Substitutions in a nanobody directed at a PemK/MazF family toxin

The target is a type II toxin-antitoxin system PemK/MazF family toxin from Lactobacillales.

Target sequence: MEPMELYIADVPFDENNQSKIRPALVVEVKSKYVTLFKITSQYTHKSETIKELYYPIKDWHAAGLKTASYVDTHRTYDVTKAAVFNRRPLGKLTAHDIMSLYEFIQKKH

Starting nanobody, numbered sequentially like the target: QLQLVESGGGLVQPGGSLRLSCEASGSLADYKVAAWYRQAPGKQRELVAWITDSDVIAYADSVKGRFTISRDNAKNTVYLQMNSLRPEDTAIYYCAAGKSLINPRNLHWGKGTPVTVSS

Co-folded model of the target and the binder:
């Protein structure tokens, strides 16, 4: 498991004790925990302020995603490694998306 | 605090090569990311090459295939091997290091090393 790889993970909702199984981007790997950004294709149901923090993945198919998707950069989630279901990643962000995401975060945060 | 010192810049003809070094005063292994940026006169600083503590690497499209970033934690040094240099590569090159992949505003910066590519 490495930074910038994509996995299926059980990620908590912001507002309750519920969680959802979804694609996630690994941004940091610790001994017991992994720090994730959520990945979503469900863009239109968010406020305009939240939407400004969604990075549109350019090479989503090459990264192992099946549909146009966004990295939700509004917050990170620390989950146990047990919440990550795959032994192998779905894929990895392309170098183009890694550089663009890093610059997107610089500009928006 | 962490101090970064770049070296290896200079004047080189088009098609030439340079190897930049960035030596850290503290343990570079404690930093999640190291990067090279460059800034030409009158232009914005741009990210050129990026490497993590787990050797995940990315390059700007303009330097792919010509530049190679690496790190040597035993020497506390980050390198940028620049081959097939072009006049548009002329810039001050800055080394940067950060403790977070997702908070680039907290980067430590070197003072820069100038690179001039000219016939």
């Amino acid at each position: 498991m490495e930074p910038m790889e994509l996995y299926i993970a059980d990620v908590p909702f912001d507002e309750n004790n519920q969680s959802k199984i979804r694609p996630a981007l690994v941004v940091e790997v610790k001994s017991k925990y992994v720090t994730l950004f959520k990945i979503t294709s469900q863009y239109t149901h968010k406020s305009e302020t939240i939407k400004e923090l969604y990075y549109p993945i350019k090479d989503w198919h090459a990264a192992g995603l099946k549909t146009a998707s966004y990295v939700d950069t509004h917050r990170t989630y620390d989950v146990t490694k047990a919440a990550v279901f795959n032994r192998r990643p779905l894929g990895k962000l392309t170098a183009h998306d890694i550089m663009s995401l890093y610059e997107f975060i610089q500009k928006k945060h | 605090q962490l101090q970064l010192v770049e070296s290896g810049g200079g004047l080189v003809q088009p098609g030439g090569s340079l190897r930049l070094s960035c030596e850290a005063s503290g343990s570079l292994a404690d930093y999640k990311v190291a990067a090279w940026y460059r800034q030409a006169p009158g232009k914005q600083r741009e990210l050129v090459a990026w490497i993590t503590d787990s050797d995940v690497i990315a390059y700007a499209d303009s330097v792919k295939g010509r530049f190679t970033i690496s790190r040597d934690n035993a020497k506390n040094t980050v390198y940028l091997q620049m081959n097939s240099l072009r006049p548009e590569d002329t810039a001050i090159y800055y080394c940067a290091a950060g403790k977070s992949l997702i908070n680039p505003r907290n980067l430590h910066w070197g003072k820069g090393t100038p690179v001039t590519v000219s016939s």

Every statement about binding derives from a computed assessment of a predicted structure, and nothing has been measured.

1. The binder bearing A58->Y is predicted to hold the target less well than the starting design, which is the current lead. In CDR2, A58 rests against the target's helical residues A95, I98 and M99. The mutant cannot be placed reliably, which suggests that there is too little room for a ring.

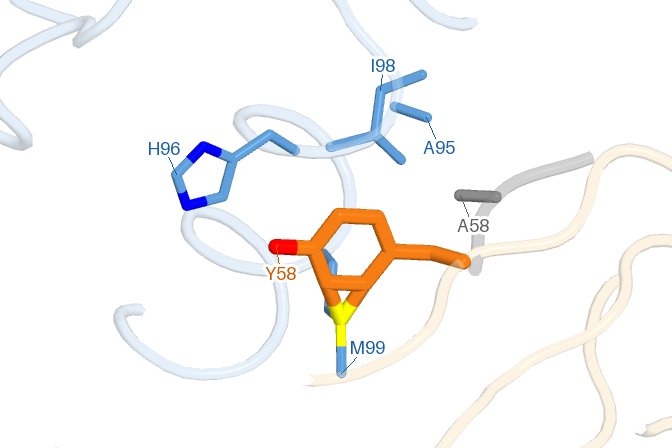
A58->Y is shown with the old side chain in gray, the new one in orange and target residues A95, H96, I98 and M99 in blue. Throughout, dashed lines are the polar contacts of just the one model drawn; the description keeps to bonds found in a majority of the models.

2. Next to the current lead, the W50->Y mutant is predicted to bind worse. The CDR2 tryptophan spans target residues M4, I98 and Y102. Tyrosine yields no dependable pose, perhaps because its smaller ring covers less of this hydrophobic patch.

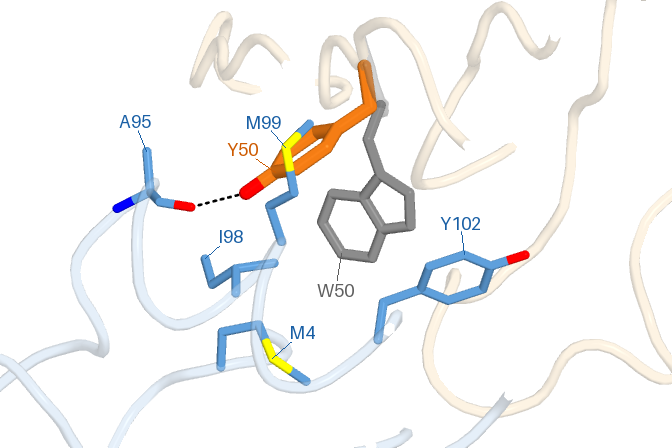
W50->Y is shown with target residues M4, A95, I98, M99 and Y102.

3. With L101->Y, predicted affinity stays about level. The CDR3 leucine touches target P3, whereas tyrosine reaches both P3 and M4, and the binder's Y37 gains packing against target Q106. The added contacts bring no clear benefit, so leucine is kept.

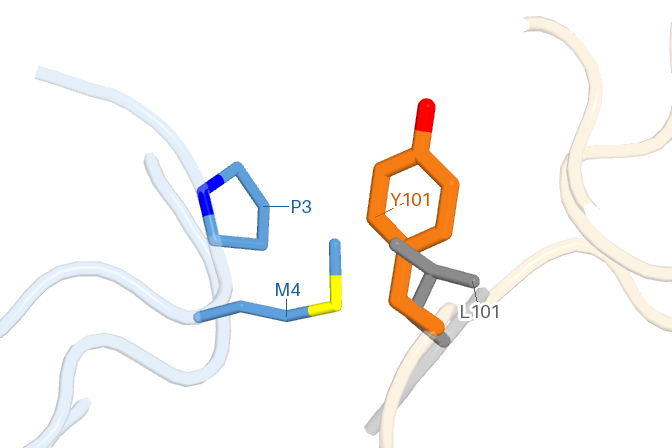
L101->Y appears beside target P3 and M4, with the old binder laid onto the new pose.

4. Under A58->F, computed affinity goes down. Alanine's fit against target A95, I98 and M99 gives way to an uncertain arrangement. Since phenylalanine lacks the hydroxyl of tyrosine and also loses ground, bulk is the likelier problem.

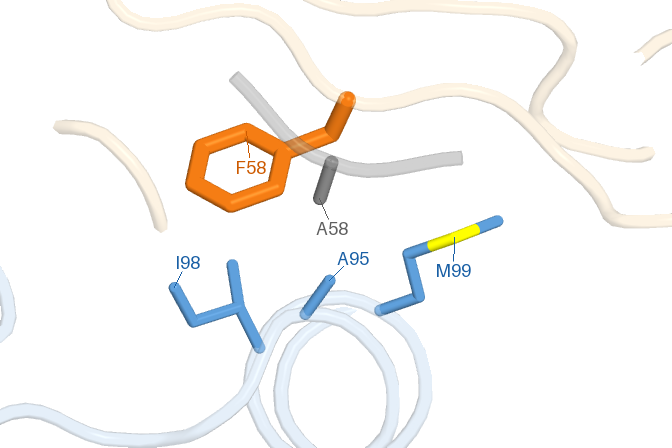
A58->F is shown with target residues A95, I98 and M99.

5. The binder carrying P104->V is modelled as gripping the target more weakly than the current lead. This CDR3 proline lies on the target's helical Y102, I105 and Q106, and the mutant has no well-defined placement. Proline's ring restricts the backbone and may hold the loop in a shape that suits the helix.

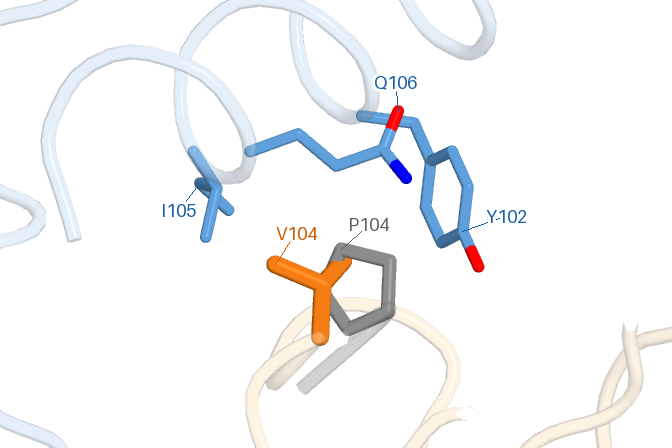
P104->V is shown with target residues Y102, I105 and Q106.

6. Compared with the current lead, the K32->Q mutant is predicted to bind far better. The CDR1 lysine only grazes target E28, while glutamine forms a hydrogen bond to the backbone of target V27, in a strand. A neutral amide seems to suit this spot better than a charge that scarcely meets its partner. Elsewhere, binder V56 gains contact with target E2 and binder I102 with target T76, while binder L101 leaves target P3. This mutant becomes the current lead.

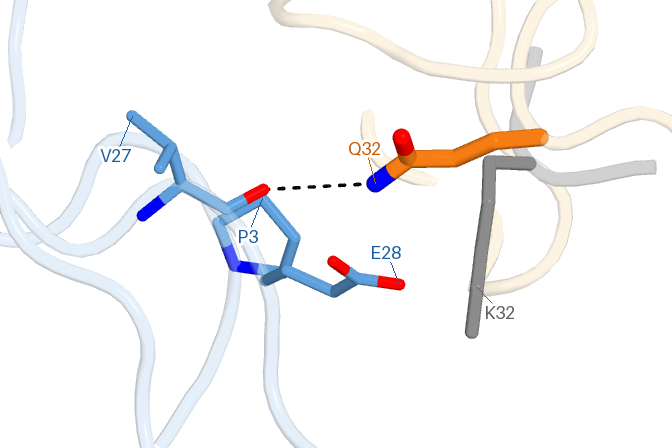
K32->Q is shown with target residues P3, V27 and E28.

7. With L101->N, affinity is expected to fall sharply. In the current lead, L101 sits among target M4, V27 and Y102, but asparagine gives no trustworthy pose. Given the earlier tolerance of tyrosine, the position appears to need a sizeable nonpolar surface.

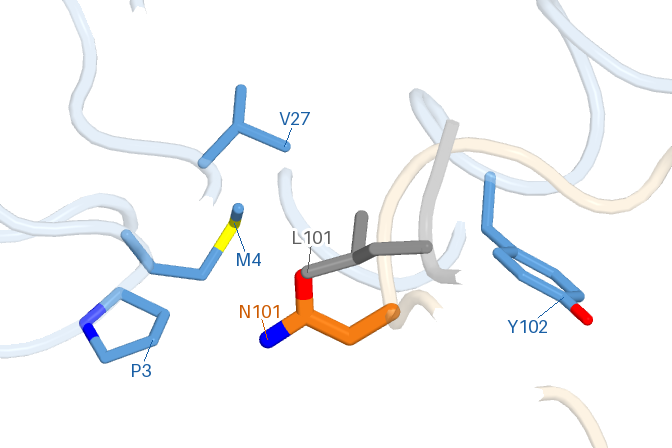
L101->N is shown with target residues P3, M4, V27 and Y102.

8. Under Y59->F, modelled affinity holds roughly steady. Either CDR2 ring merely brushes target A95 and M99, so the hydroxyl probably contributes little to the interface. The substitution is not carried forward.

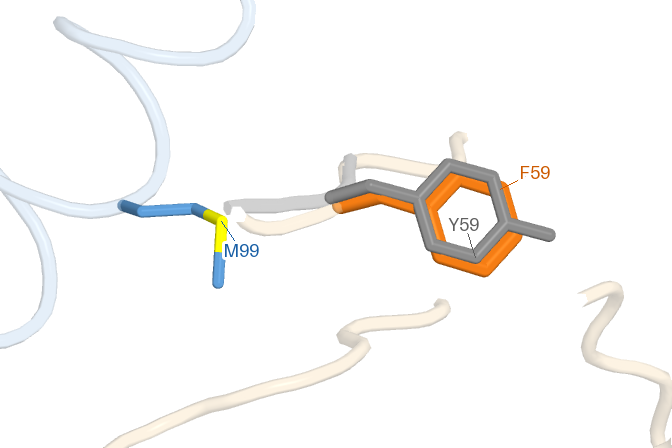
Y59->F is shown beside target residue M99.

9. The binder bearing A29->S is predicted to stick about as well as the current lead. Neither residue at this CDR1 position makes lasting contact with the target, which may leave the added hydroxyl nothing to engage. Alanine stays.

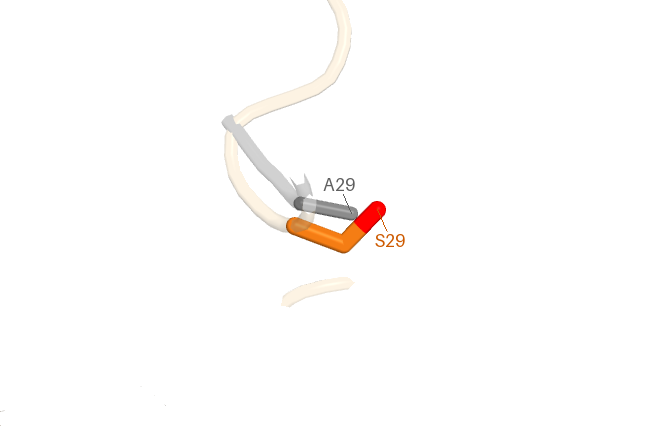
A29->S is shown with no target residue close enough to be drawn.

10. Next to the current lead, the V33->A mutant is computed to bind far worse. In CDR1, V33 leans on target Y102, and the alanine mutant cannot be positioned with confidence. Losing two methyl groups plausibly leaves a gap beside the aromatic ring.

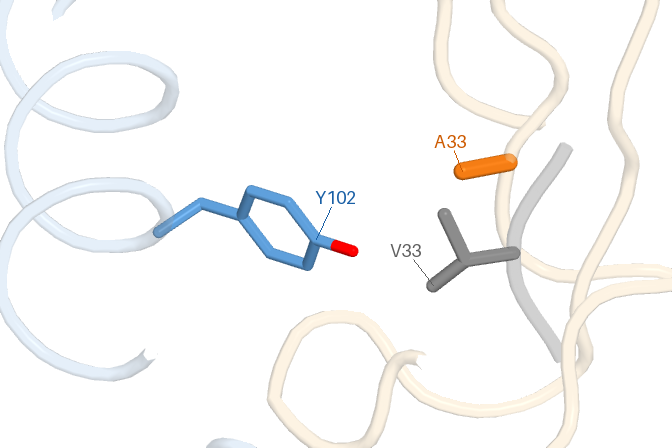
V33->A is shown beside target residue Y102.

11. With V56->E, predicted affinity drops steeply. The CDR2 valine packs against E2 in a target loop, whereas glutamate gives no reliable complex. Loss of compact nonpolar packing may be responsible, possibly compounded by repulsion between the two acids.

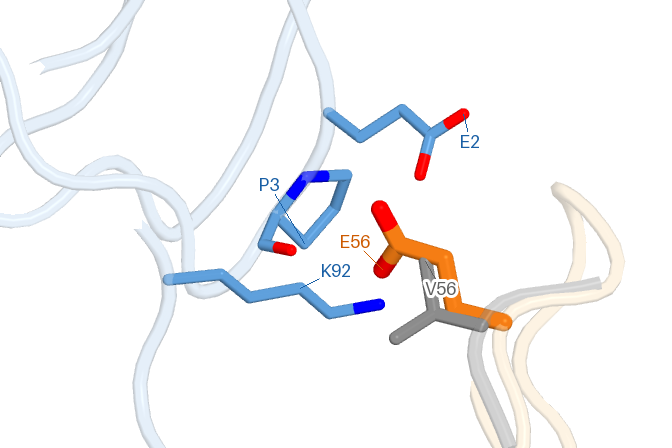
V56->E is laid onto the earlier design's pose near target E2, P3 and K92.

12. Under V56->D, computed affinity goes far down. Valine's contact with target E2 is again replaced by an unresolved pose. A shorter acid offers no rescue, consistent with a need for valine's branched hydrocarbon surface.

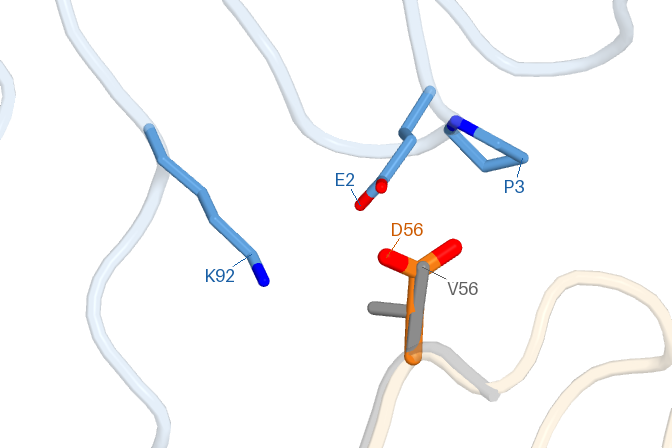
V56->D is laid onto the earlier design's pose near target E2, P3 and K92.

13. The binder carrying A58->V is predicted to attach much more weakly than the current lead. Alanine nestles against target A95, I98 and M99, while the valine mutant finds no convincing placement. Together with the aromatic substitutions, this implies a space too tight even for modest enlargement.

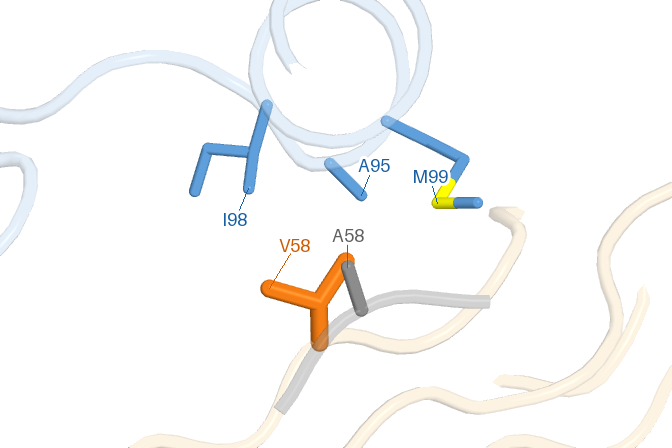
A58->V is shown with target residues A95, I98 and M99.

14. Relative to the current lead, the I102->T mutant is predicted to bind better. Both CDR3 side chains pack against target V27 and F37, in strands, and T76, in a loop. Threonine keeps the branching of isoleucine while being smaller and more polar, but the unchanged contacts do not explain the gain. The current lead now carries K32->Q + I102->T.

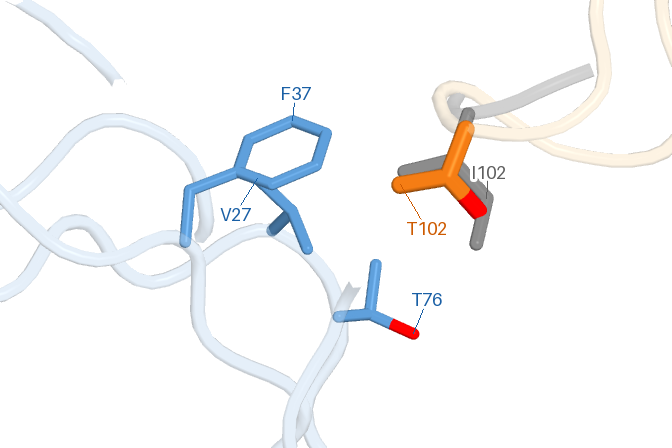
I102->T is shown with target residues V27, F37 and T76.

15. With N106->D, affinity is expected to remain much the same. This CDR3 position has no persistent target contact as either amide or acid. Binder P104 picks up a contact with target H109, without evident advantage, and asparagine is retained.

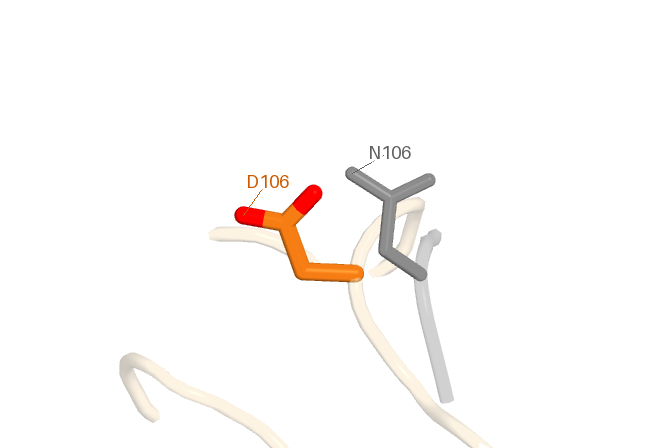
N106->D is shown with no target residue near enough to be drawn.

16. Under V56->A, modelled affinity declines severely. Valine rests on target E2, but the placement of the alanine mutant is uncertain. Because alanine is uncharged, repulsion cannot account for all the losses here, and missing valine packing is the more economical explanation.

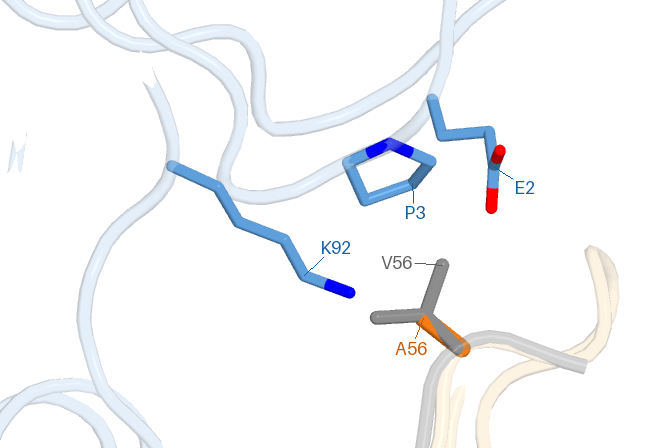
V56->A is laid onto the earlier design's pose near target E2, P3 and K92.

17. The binder bearing G98->N is predicted to hold the target better than the current lead. The CDR3 glycine makes no stable contact, while asparagine lightly touches target Y102 and Q106. The binder's framework Y37 switches its hydrogen bond from target Q106 to E103, and binder P104 trades target I105 for H109. The gain may owe more to this resettling along the helix than to asparagine's own faint contacts. The substitution is kept.

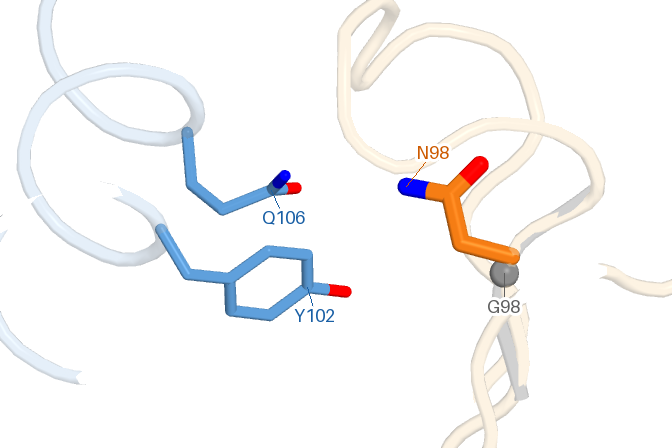
G98->N is shown with target residues Y102 and Q106.

The highest-ranked design in the series carries K32->Q + G98->N + I102->T. It is predicted to bind far better than the starting nanobody, and its interface is modelled with confidence.

Final sequence: QLQLVESGGGLVQPGGSLRLSCEASGSLADYQVAAWYRQAPGKQRELVAWITDSDVIAYADSVKGRFTISRDNAKNTVYLQMNSLRPEDTAIYYCAANKSLTNPRNLHWGKGTPVTVSS

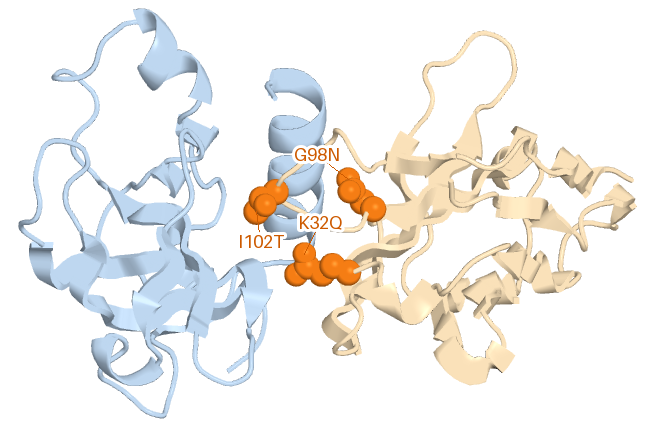
The whole final complex is shown with the target in pale blue, the binder in pale orange and the side chains that differ from the start as orange spheres.

The predictions favor a binder that fits closely along the target's helical face from A95 to Q106. On the binder, this calls for a small alanine at 58, a broad tryptophan at 50, valine at 33 and proline at 104, supported by framework L47 against target M99 and E103 and by Y37 bonding to target E103. Asparagine is preferred to glycine at binder position 98.

On the neighboring strands and loops, the predictions favor binder Q32 bonding to the backbone of target V27, a large hydrophobic residue at binder position 101, threonine over isoleucine at 102, and binder V56 against target E2. They argue against enlarging binder A58, shrinking V33 or W50, exchanging P104 for valine, putting a small polar residue at 101, or making 56 acidic or smaller. Conservative changes at binder positions 29, 59 and 106 make little predicted difference.